# Substitutions in a minibinder against AdaA

The target is the bifunctional transcriptional activator/DNA repair enzyme AdaA from Streptococcus.

Target sequence: MMALGHMAEDWEWEAIKSNNSDYDTFFWYAVRSTGIFCRPSCASRLPKKENVTIFQKAEQAVEAGYRPCKRCRPLGKPVSKEEWVEEIDHILKEYFQQSLTLNDLAFMAKGSESYLRHVYKSVTGKTPQERLRELRLEYSKEILINTNLSIQEVAEHSGGLHAAYFAKLFRKTYGVSPMEYRKRHYK

Starting binder sequence: NQAEIERQMQELRRQIFELMRRHVELRQALAAARGSSSRIRRYYRRQTFRTFIRAARTIQQYYALKNQQ

Predicted structure:
Amino acid sequence: MMALGHMAEDWEWEAIKSNNSDYDTFFWYAVRSTGIFCRPSCASRLPKKENVTIFQKAEQAVEAGYRPCKRCRPLGKPVSKEEWVEEIDHILKEYFQQSLTLNDLAFMAKGSESYLRHVYKSVTGKTPQERLRELRLEYSKEILINTNLSIQEVAEHSGGLHAAYFAKLFRKTYGVSPMEYRKRHYK
Amino acid sequence: NQAEIERQMQELRRQIFELMRRHVELRQALAAARGSSSRIRRYYRRQTFRTFIRAARTIQQYYALKNQQ
């Protein structure tokens, strides 16, 4: 088994210094002086850069003889299709207002589009795209009744949709136009 | 060849660092836009997300190329 760690690149070090959790899934860092490895966002004392080794996979740090940090628990990972689907759902719930594509979702969940679609449907009975549409439409109902935003603005806030497409999808799903829905329920 | 791989690696390092710095700046601009119009806040939210995605994909490319060495 060859050595798999490397010295920290400037960008890896910057992520560690800033405790930036956005990068917690891309690499792990190990500290020679403590024998412990961590996520980039770990709240532990910042090590000396020269004592840091970077691993692309948490398992590689274990193979190299490092122990997982008790504070950031870097070995947490999905172990089943159901757990992976929960992670996918978390991504969908967090980013449904963004212009999130299936390609972006598959990238963030570390799988292929076709495999992600297959697994997600087998577990939930829906495609990820169907779930994304549900989240966007559920949110759009809330802003229709609680704000006076135009239908175009509602569509944009609900995932960057074109107004005509949004209105068609909304009517297909709920049986009434967005404007009619607002009229009936406006607070 | 190795020289071309190293050139590509350097370019990816530069891109990653720039995208990460830009992502931080956009997050700060989004936070500062709290009192601005919804159009301005949505612009910064969209740019922040797209910049993060581009950084993440560039990091993936970097590690894929690094693993070929």

All structures and binding outcomes here are computed predictions, and none has been measured.

## Mutant 1: Lys66→Ile

Binder Lys66, near the end of helix 2, rests against target His6. Compared with the starting design, our first running best, Lys66→Ile is predicted to be equivalent. Ile66 only grazes target His6 and Gln56, suggesting that little depends on the lysine. The substitution is not kept.

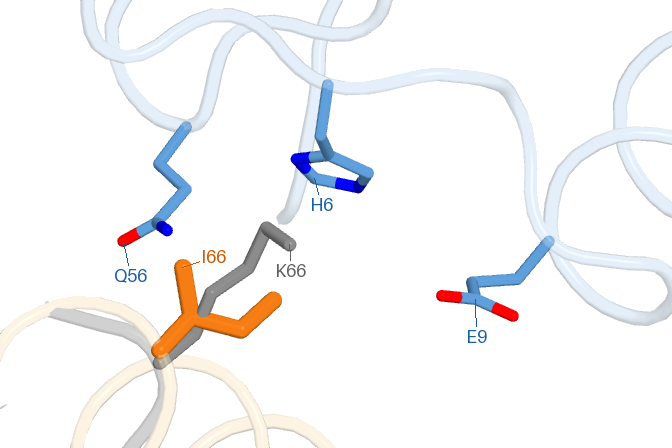
Lys66→Ile near target His6, Glu9 and Gln56, with the old side chain gray, the new one orange and target residues blue. Only one of the repeated predictions is pictured each time, with dashes for its possible hydrogen bonds; the text follows the consensus of the predictions, so the two can differ.

## Mutant 2: Phe17→Tyr

In binder helix 1, Phe17 lies against target Asp10 and Trp11. Given Phe17→Tyr, the mutant is expected to equal the running best in binding. Tyr17 brushes target Trp11 and Glu14, and its hydroxyl finds no steady partner. Phe17 stays.

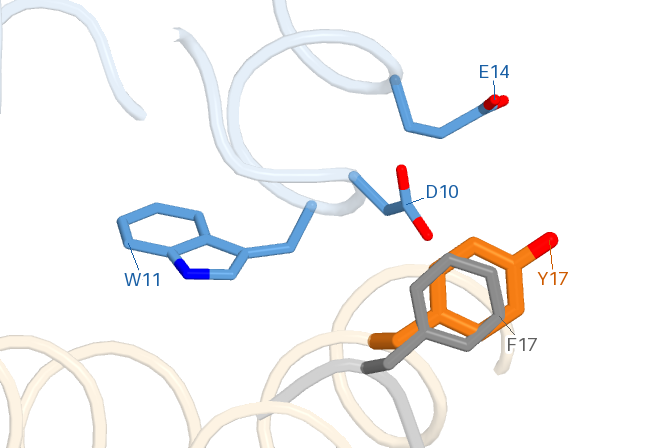
Phe17→Tyr with target Asp10, Trp11 and Glu14.

## Mutant 3: Ile59→Arg

Binder Ile59, in helix 2, packs against target Trp11, Tyr23 and Phe26. With arginine here, predicted association is disfavored relative to the running best. The mutant cannot be placed reliably, probably because a long, charged side chain fits poorly among these aromatic rings. Ile59 stays.

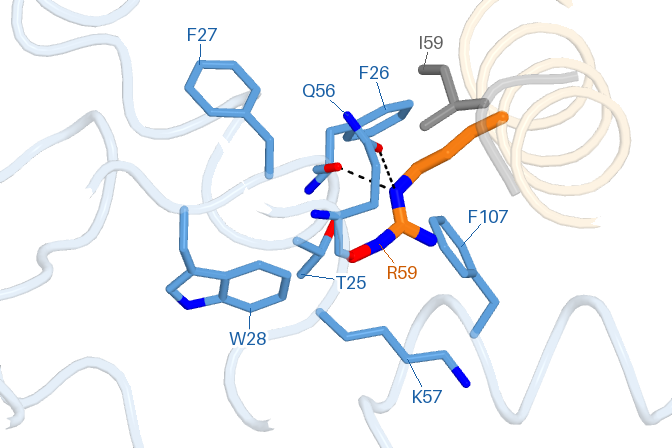
Ile59→Arg with target residues including Phe26, Phe27 and Phe107.

## Mutant 4: Ile53→Gln

Binder Ile53, in helix 2, touches target Met108. Predicted affinity following Ile53→Gln turns out higher. Gln53 hydrogen-bonds to target Asp104 and the backbone of Ser99, while some contacts disappear, including binder Arg50's salt bridge to Asp104. A polar amide plausibly suits this acidic neighborhood better than a branched hydrocarbon does. This mutant becomes the running best.

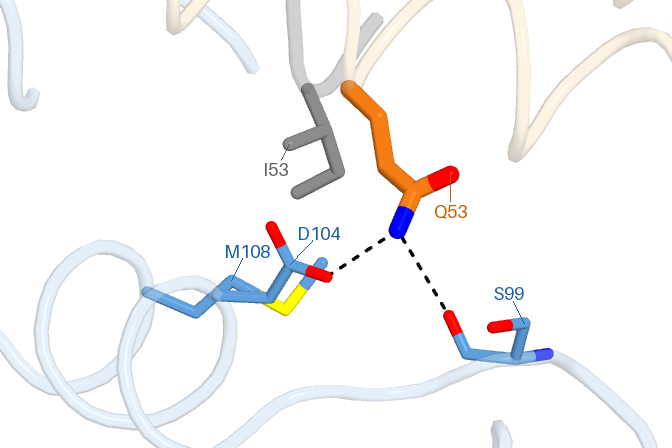
Ile53→Gln with target Ser99, Asp104 and Met108.

## Mutant 5: Thr51→Val

Binder Thr51, in helix 2, has no lasting contact with the target. Against the running best, Thr51→Val is computed to be equivalent. The similarly shaped valine also lacks a partner, which likely explains the tolerance. Thr51 stays.

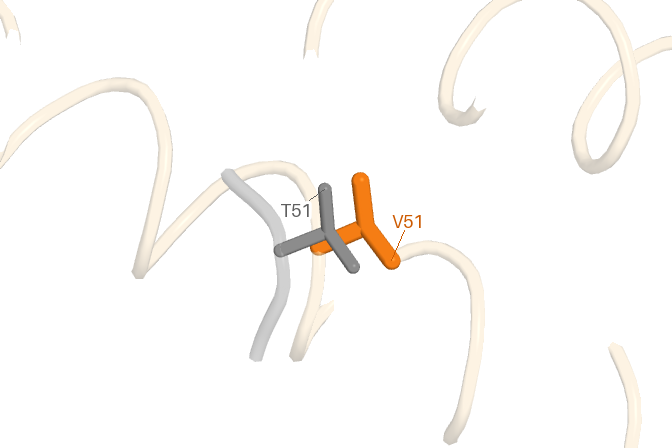
Thr51→Val, with no target residue near enough to draw.

## Mutant 6: Tyr63→Phe

Binder Tyr63, in helix 2, lies against target Trp11 and Gln56 and hydrogen-bonds to Glu12. Given Tyr63→Phe, the mutant is expected to fall short of the running best. No dependable bound structure emerges. Only the hydroxyl is removed, so its bond to the target carboxylate probably matters. Tyr63 stays.

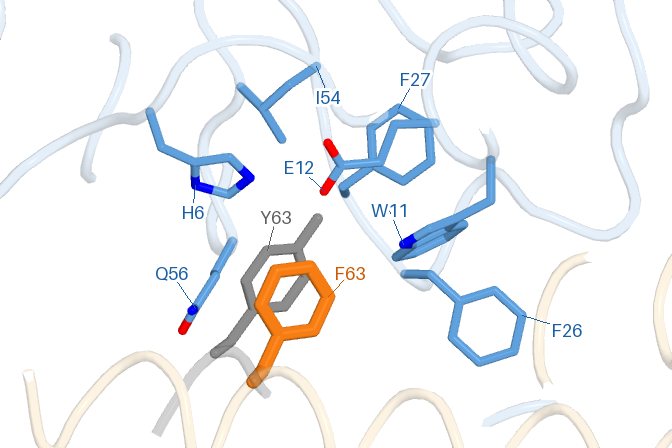
Tyr63→Phe with target residues including Trp11, Glu12 and Gln56.

## Mutant 7: Arg42→Thr + Tyr63→Glu

In binder helix 2, Arg42 touches target His157, while Tyr63 engages target Trp11, Glu12 and Gln56. For the binder carrying both substitutions, predicted association is strongly disfavored relative to the running best. Its placement is uncertain. Glutamate lacks the ring and may repel target Glu12, though the two substitutions' effects cannot be separated. Neither is kept.

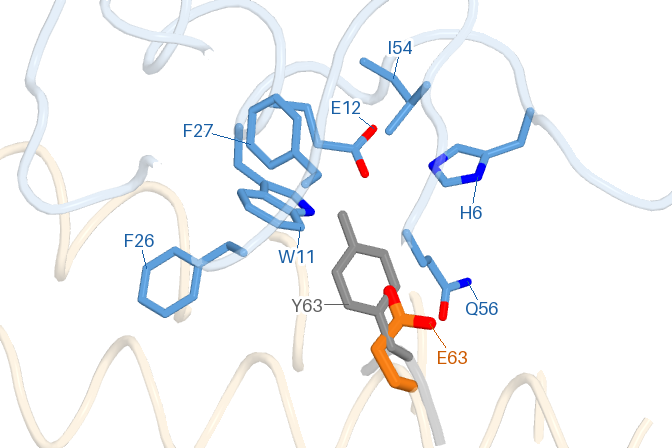
Tyr63→Glu, overlaid on the earlier design's pose, near target Trp11, Glu12 and Gln56.

## Mutant 8: Tyr63→Asn

A short amide now replaces binder Tyr63, the partner of target Trp11, Glu12 and Gln56. Against the running best, Tyr63→Asn is predicted to be far worse. No reliable pose results. Asparagine can form hydrogen bonds, but presumably lacks tyrosine's reach and packing surface. It is dropped.

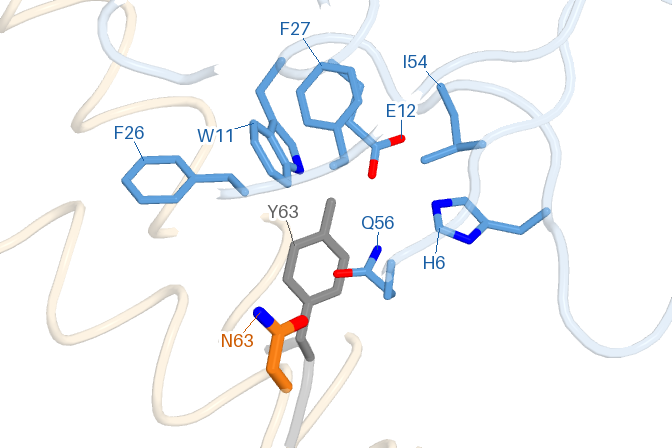
Tyr63→Asn with target residues including Trp11, Glu12 and Gln56.

## Mutant 9: Phe52→Leu

Binder Phe52, in helix 2, contacts target Asp22, Tyr23, Phe26 and Met108. Given Phe52→Leu, the mutant is expected to match the running best. Leu52 meets target Phe107 instead, while binder Ala56 and Gln60 lose touch with that ring. The patch seems to accept either hydrophobic side chain. Phe52 stays.

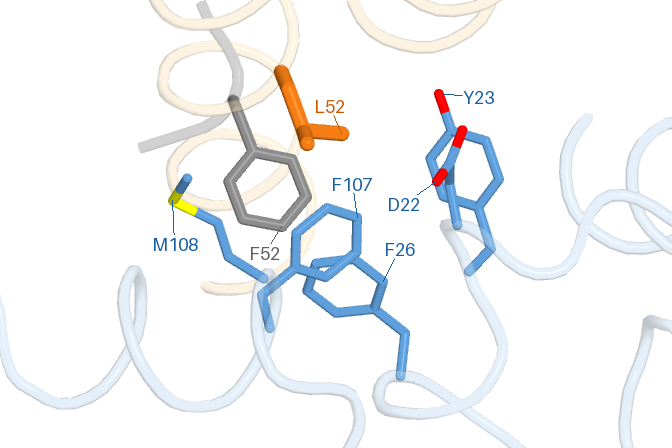
Phe52→Leu with target Asp22, Tyr23, Phe26, Phe107 and Met108.

## Mutant 10: Phe49→Asn + Tyr63→Gln

In binder helix 2, Phe49 covers target Tyr95, Gln98, Leu100 and Met108, while Tyr63 meets target Trp11, Glu12 and Gln56. With both rings replaced by amides, modelled association is heavily disfavored relative to the running best. No convincing complex forms. Lost packing is a likely cause, but the share due to Phe49→Asn is unknown. Both rings stay.

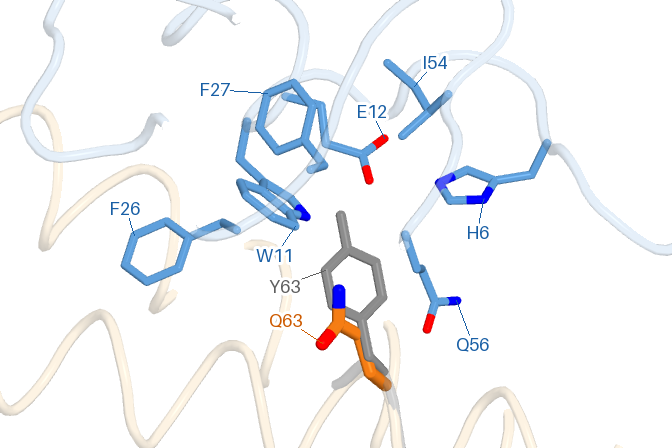
Tyr63→Gln, overlaid on the earlier design's pose, near target Trp11, Glu12 and Gln56.

## Mutant 11: Arg46→Ile

Binder Arg46, in helix 2, just reaches target Gln98. Computed affinity following Arg46→Ile is essentially unchanged. Ile46 sits more firmly against Gln98, but hydrocarbon against this polar residue apparently adds little. Arg46 stays.

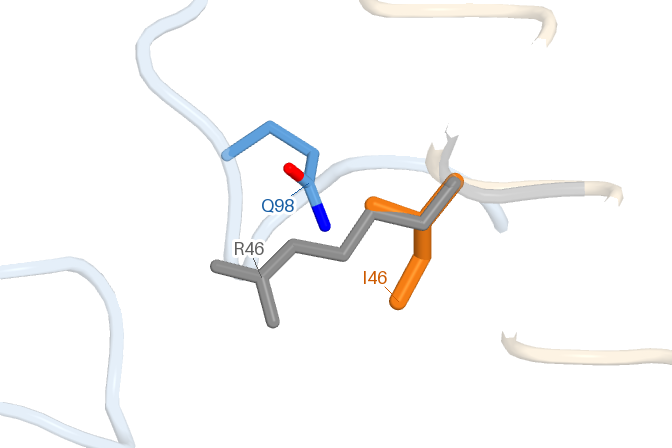
Arg46→Ile beside target Gln98, with the old binder overlaid on the new pose.

## Mutant 12: Ile16→Val

Binder Ile16, in helix 1, leans on target Trp11. Against the running best, Ile16→Val is predicted to be equivalent. Valine keeps the contact despite having one carbon fewer, so that carbon seems dispensable. Ile16 stays.

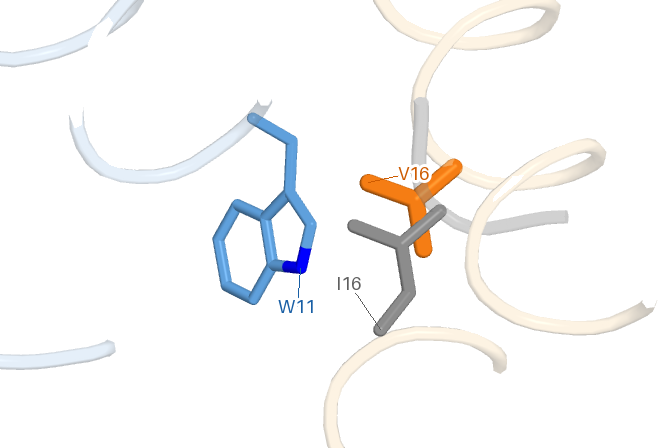
Ile16→Val with target Trp11.

## Mutant 13: Arg27→Lys + Tyr62→Phe

Binder Arg27, in helix 1, forms a salt bridge with target Asp22. Binder Tyr62, in helix 2, packs against target Glu9 and Trp11 and hydrogen-bonds to Glu9. Given both substitutions, the mutant is expected to surpass the running best by a wide margin.

Lys27 preserves the salt bridge, and Phe62 preserves the packing without the hydrogen bond. Perhaps that bond does not repay the cost of taking the hydroxyl out of water. Still, the contacts do not explain so large a gain, and neither substitution can be credited alone. Both enter the running best.

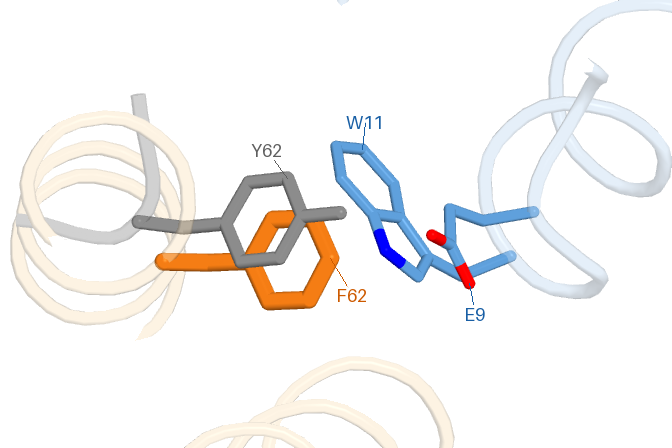
Tyr62→Phe with target Glu9 and Trp11.

## Mutant 14: Arg45→Ser

Binder Arg45, in helix 2, has only slight contact with target Glu94. With serine here, predicted association is on par with the running best. Ser45 skims target Glu94, Tyr95 and Gln98, suggesting a peripheral position. Binder Gln53 also loses its bond to target Ser99, at no evident cost. Arg45 stays.

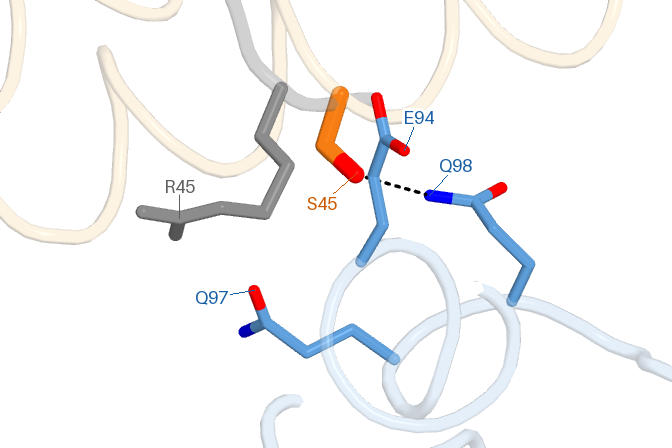
Arg45→Ser with target Glu94, Gln97 and Gln98.

## Mutant 15: Ala55→Leu

Binder Ala55, in helix 2, scarcely reaches target Tyr23. Modelled affinity following Ala55→Leu turns out higher. Leu55 packs against Tyr23, probably filling space that a methyl group leaves open. Contacts along binder helix 1 also shift, with Phe17 gaining target Asp10 and Met20 gaining target Glu14. This mutant becomes the running best.

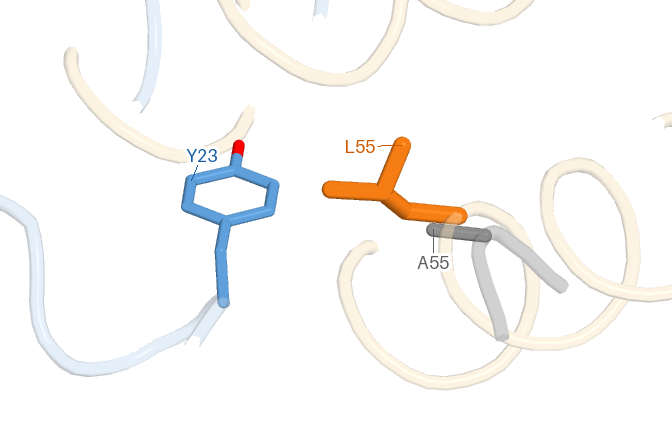
Ala55→Leu with target Tyr23.

## Mutant 16: Gln53→Asn

Binder Gln53 hydrogen-bonds to target Asp104 and the Ser99 backbone. Against the running best, Gln53→Asn is predicted to be equivalent. The shorter amide holds no steady contact, so the earlier gain here may owe more to replacing isoleucine with something polar than to particular hydrogen bonds. Gln53 stays.

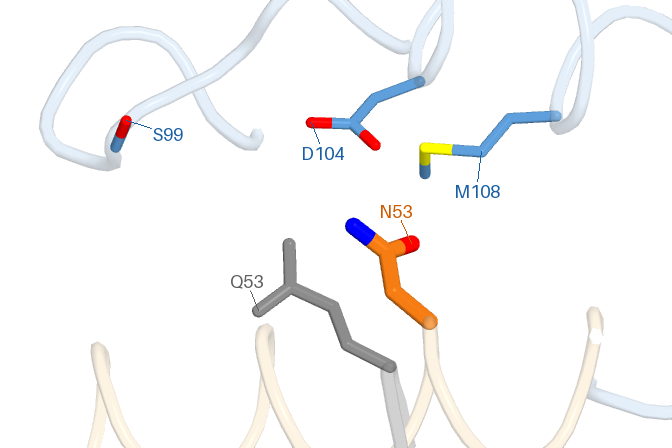
Gln53→Asn with target Ser99, Asp104 and Met108.

## Mutant 17: Lys66→Leu

Binder Lys66 now touches target His6 and forms a salt bridge with Glu9. Given Lys66→Leu, the mutant is expected to equal the running best. Leu66 keeps the His6 contact, which binder Tyr63 joins. The lost salt bridge seems to contribute little, or is offset by this packing. Lys66 stays.

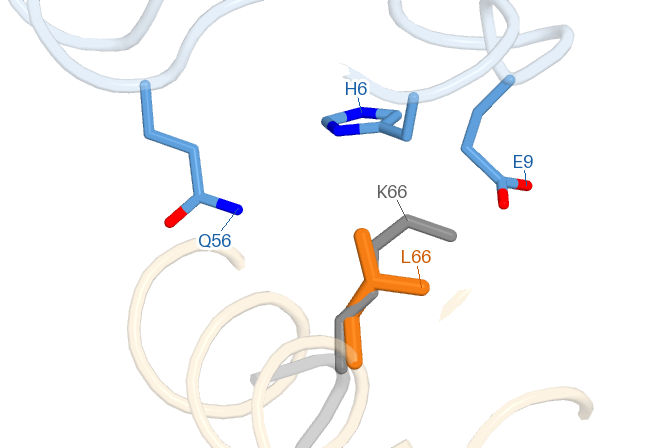
Lys66→Leu with target His6, Glu9 and Gln56.

## The resulting design

The best design overall carries Arg27→Lys + Ile53→Gln + Ala55→Leu + Tyr62→Phe. It is predicted to bind far better than the start, through a confidently modelled interface.

Final binder sequence: NQAEIERQMQELRRQIFELMRRHVELKQALAAARGSSSRIRRYYRRQTFRTFQRLARTIQQFYALKNQQ

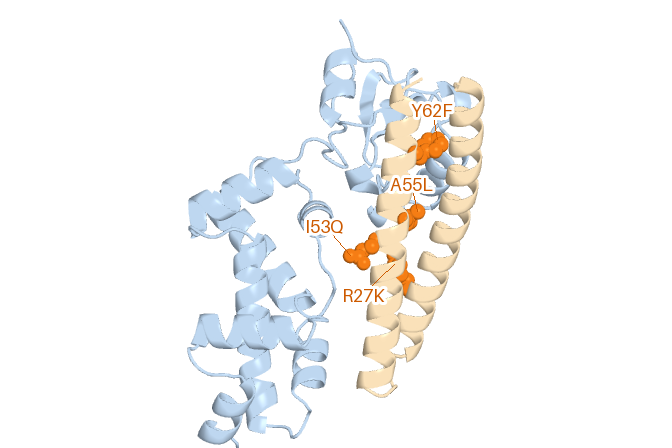
The final complex, with the target pale blue, the binder pale orange and the side chains that differ from the start as orange spheres.

## What this target wants from a binder

The predictions favor hydrophobic cover for target Trp11, Tyr23 and Phe26. Binder Ile59 touches all three, supported by Ile16, Phe17, Met20, Phe52 and Ala56, and leucine serves better than alanine at position 55. Position 63 favors tyrosine, apparently for both its ring and its hydroxyl's bond to target Glu12.

Around this core, the predictions favor a polar amide at binder position 53, and the combination of Lys27, opposite target Asp22, with Phe62, against target Glu9 and Trp11. Binder Phe49 covers target Leu100 and Met108, though its importance is never tested alone.

The changes to avoid are arginine at binder position 59 and replacement of Tyr63. The substitutions tried at positions 16, 17, 45, 46, 51, 52 and 66 make little predicted difference.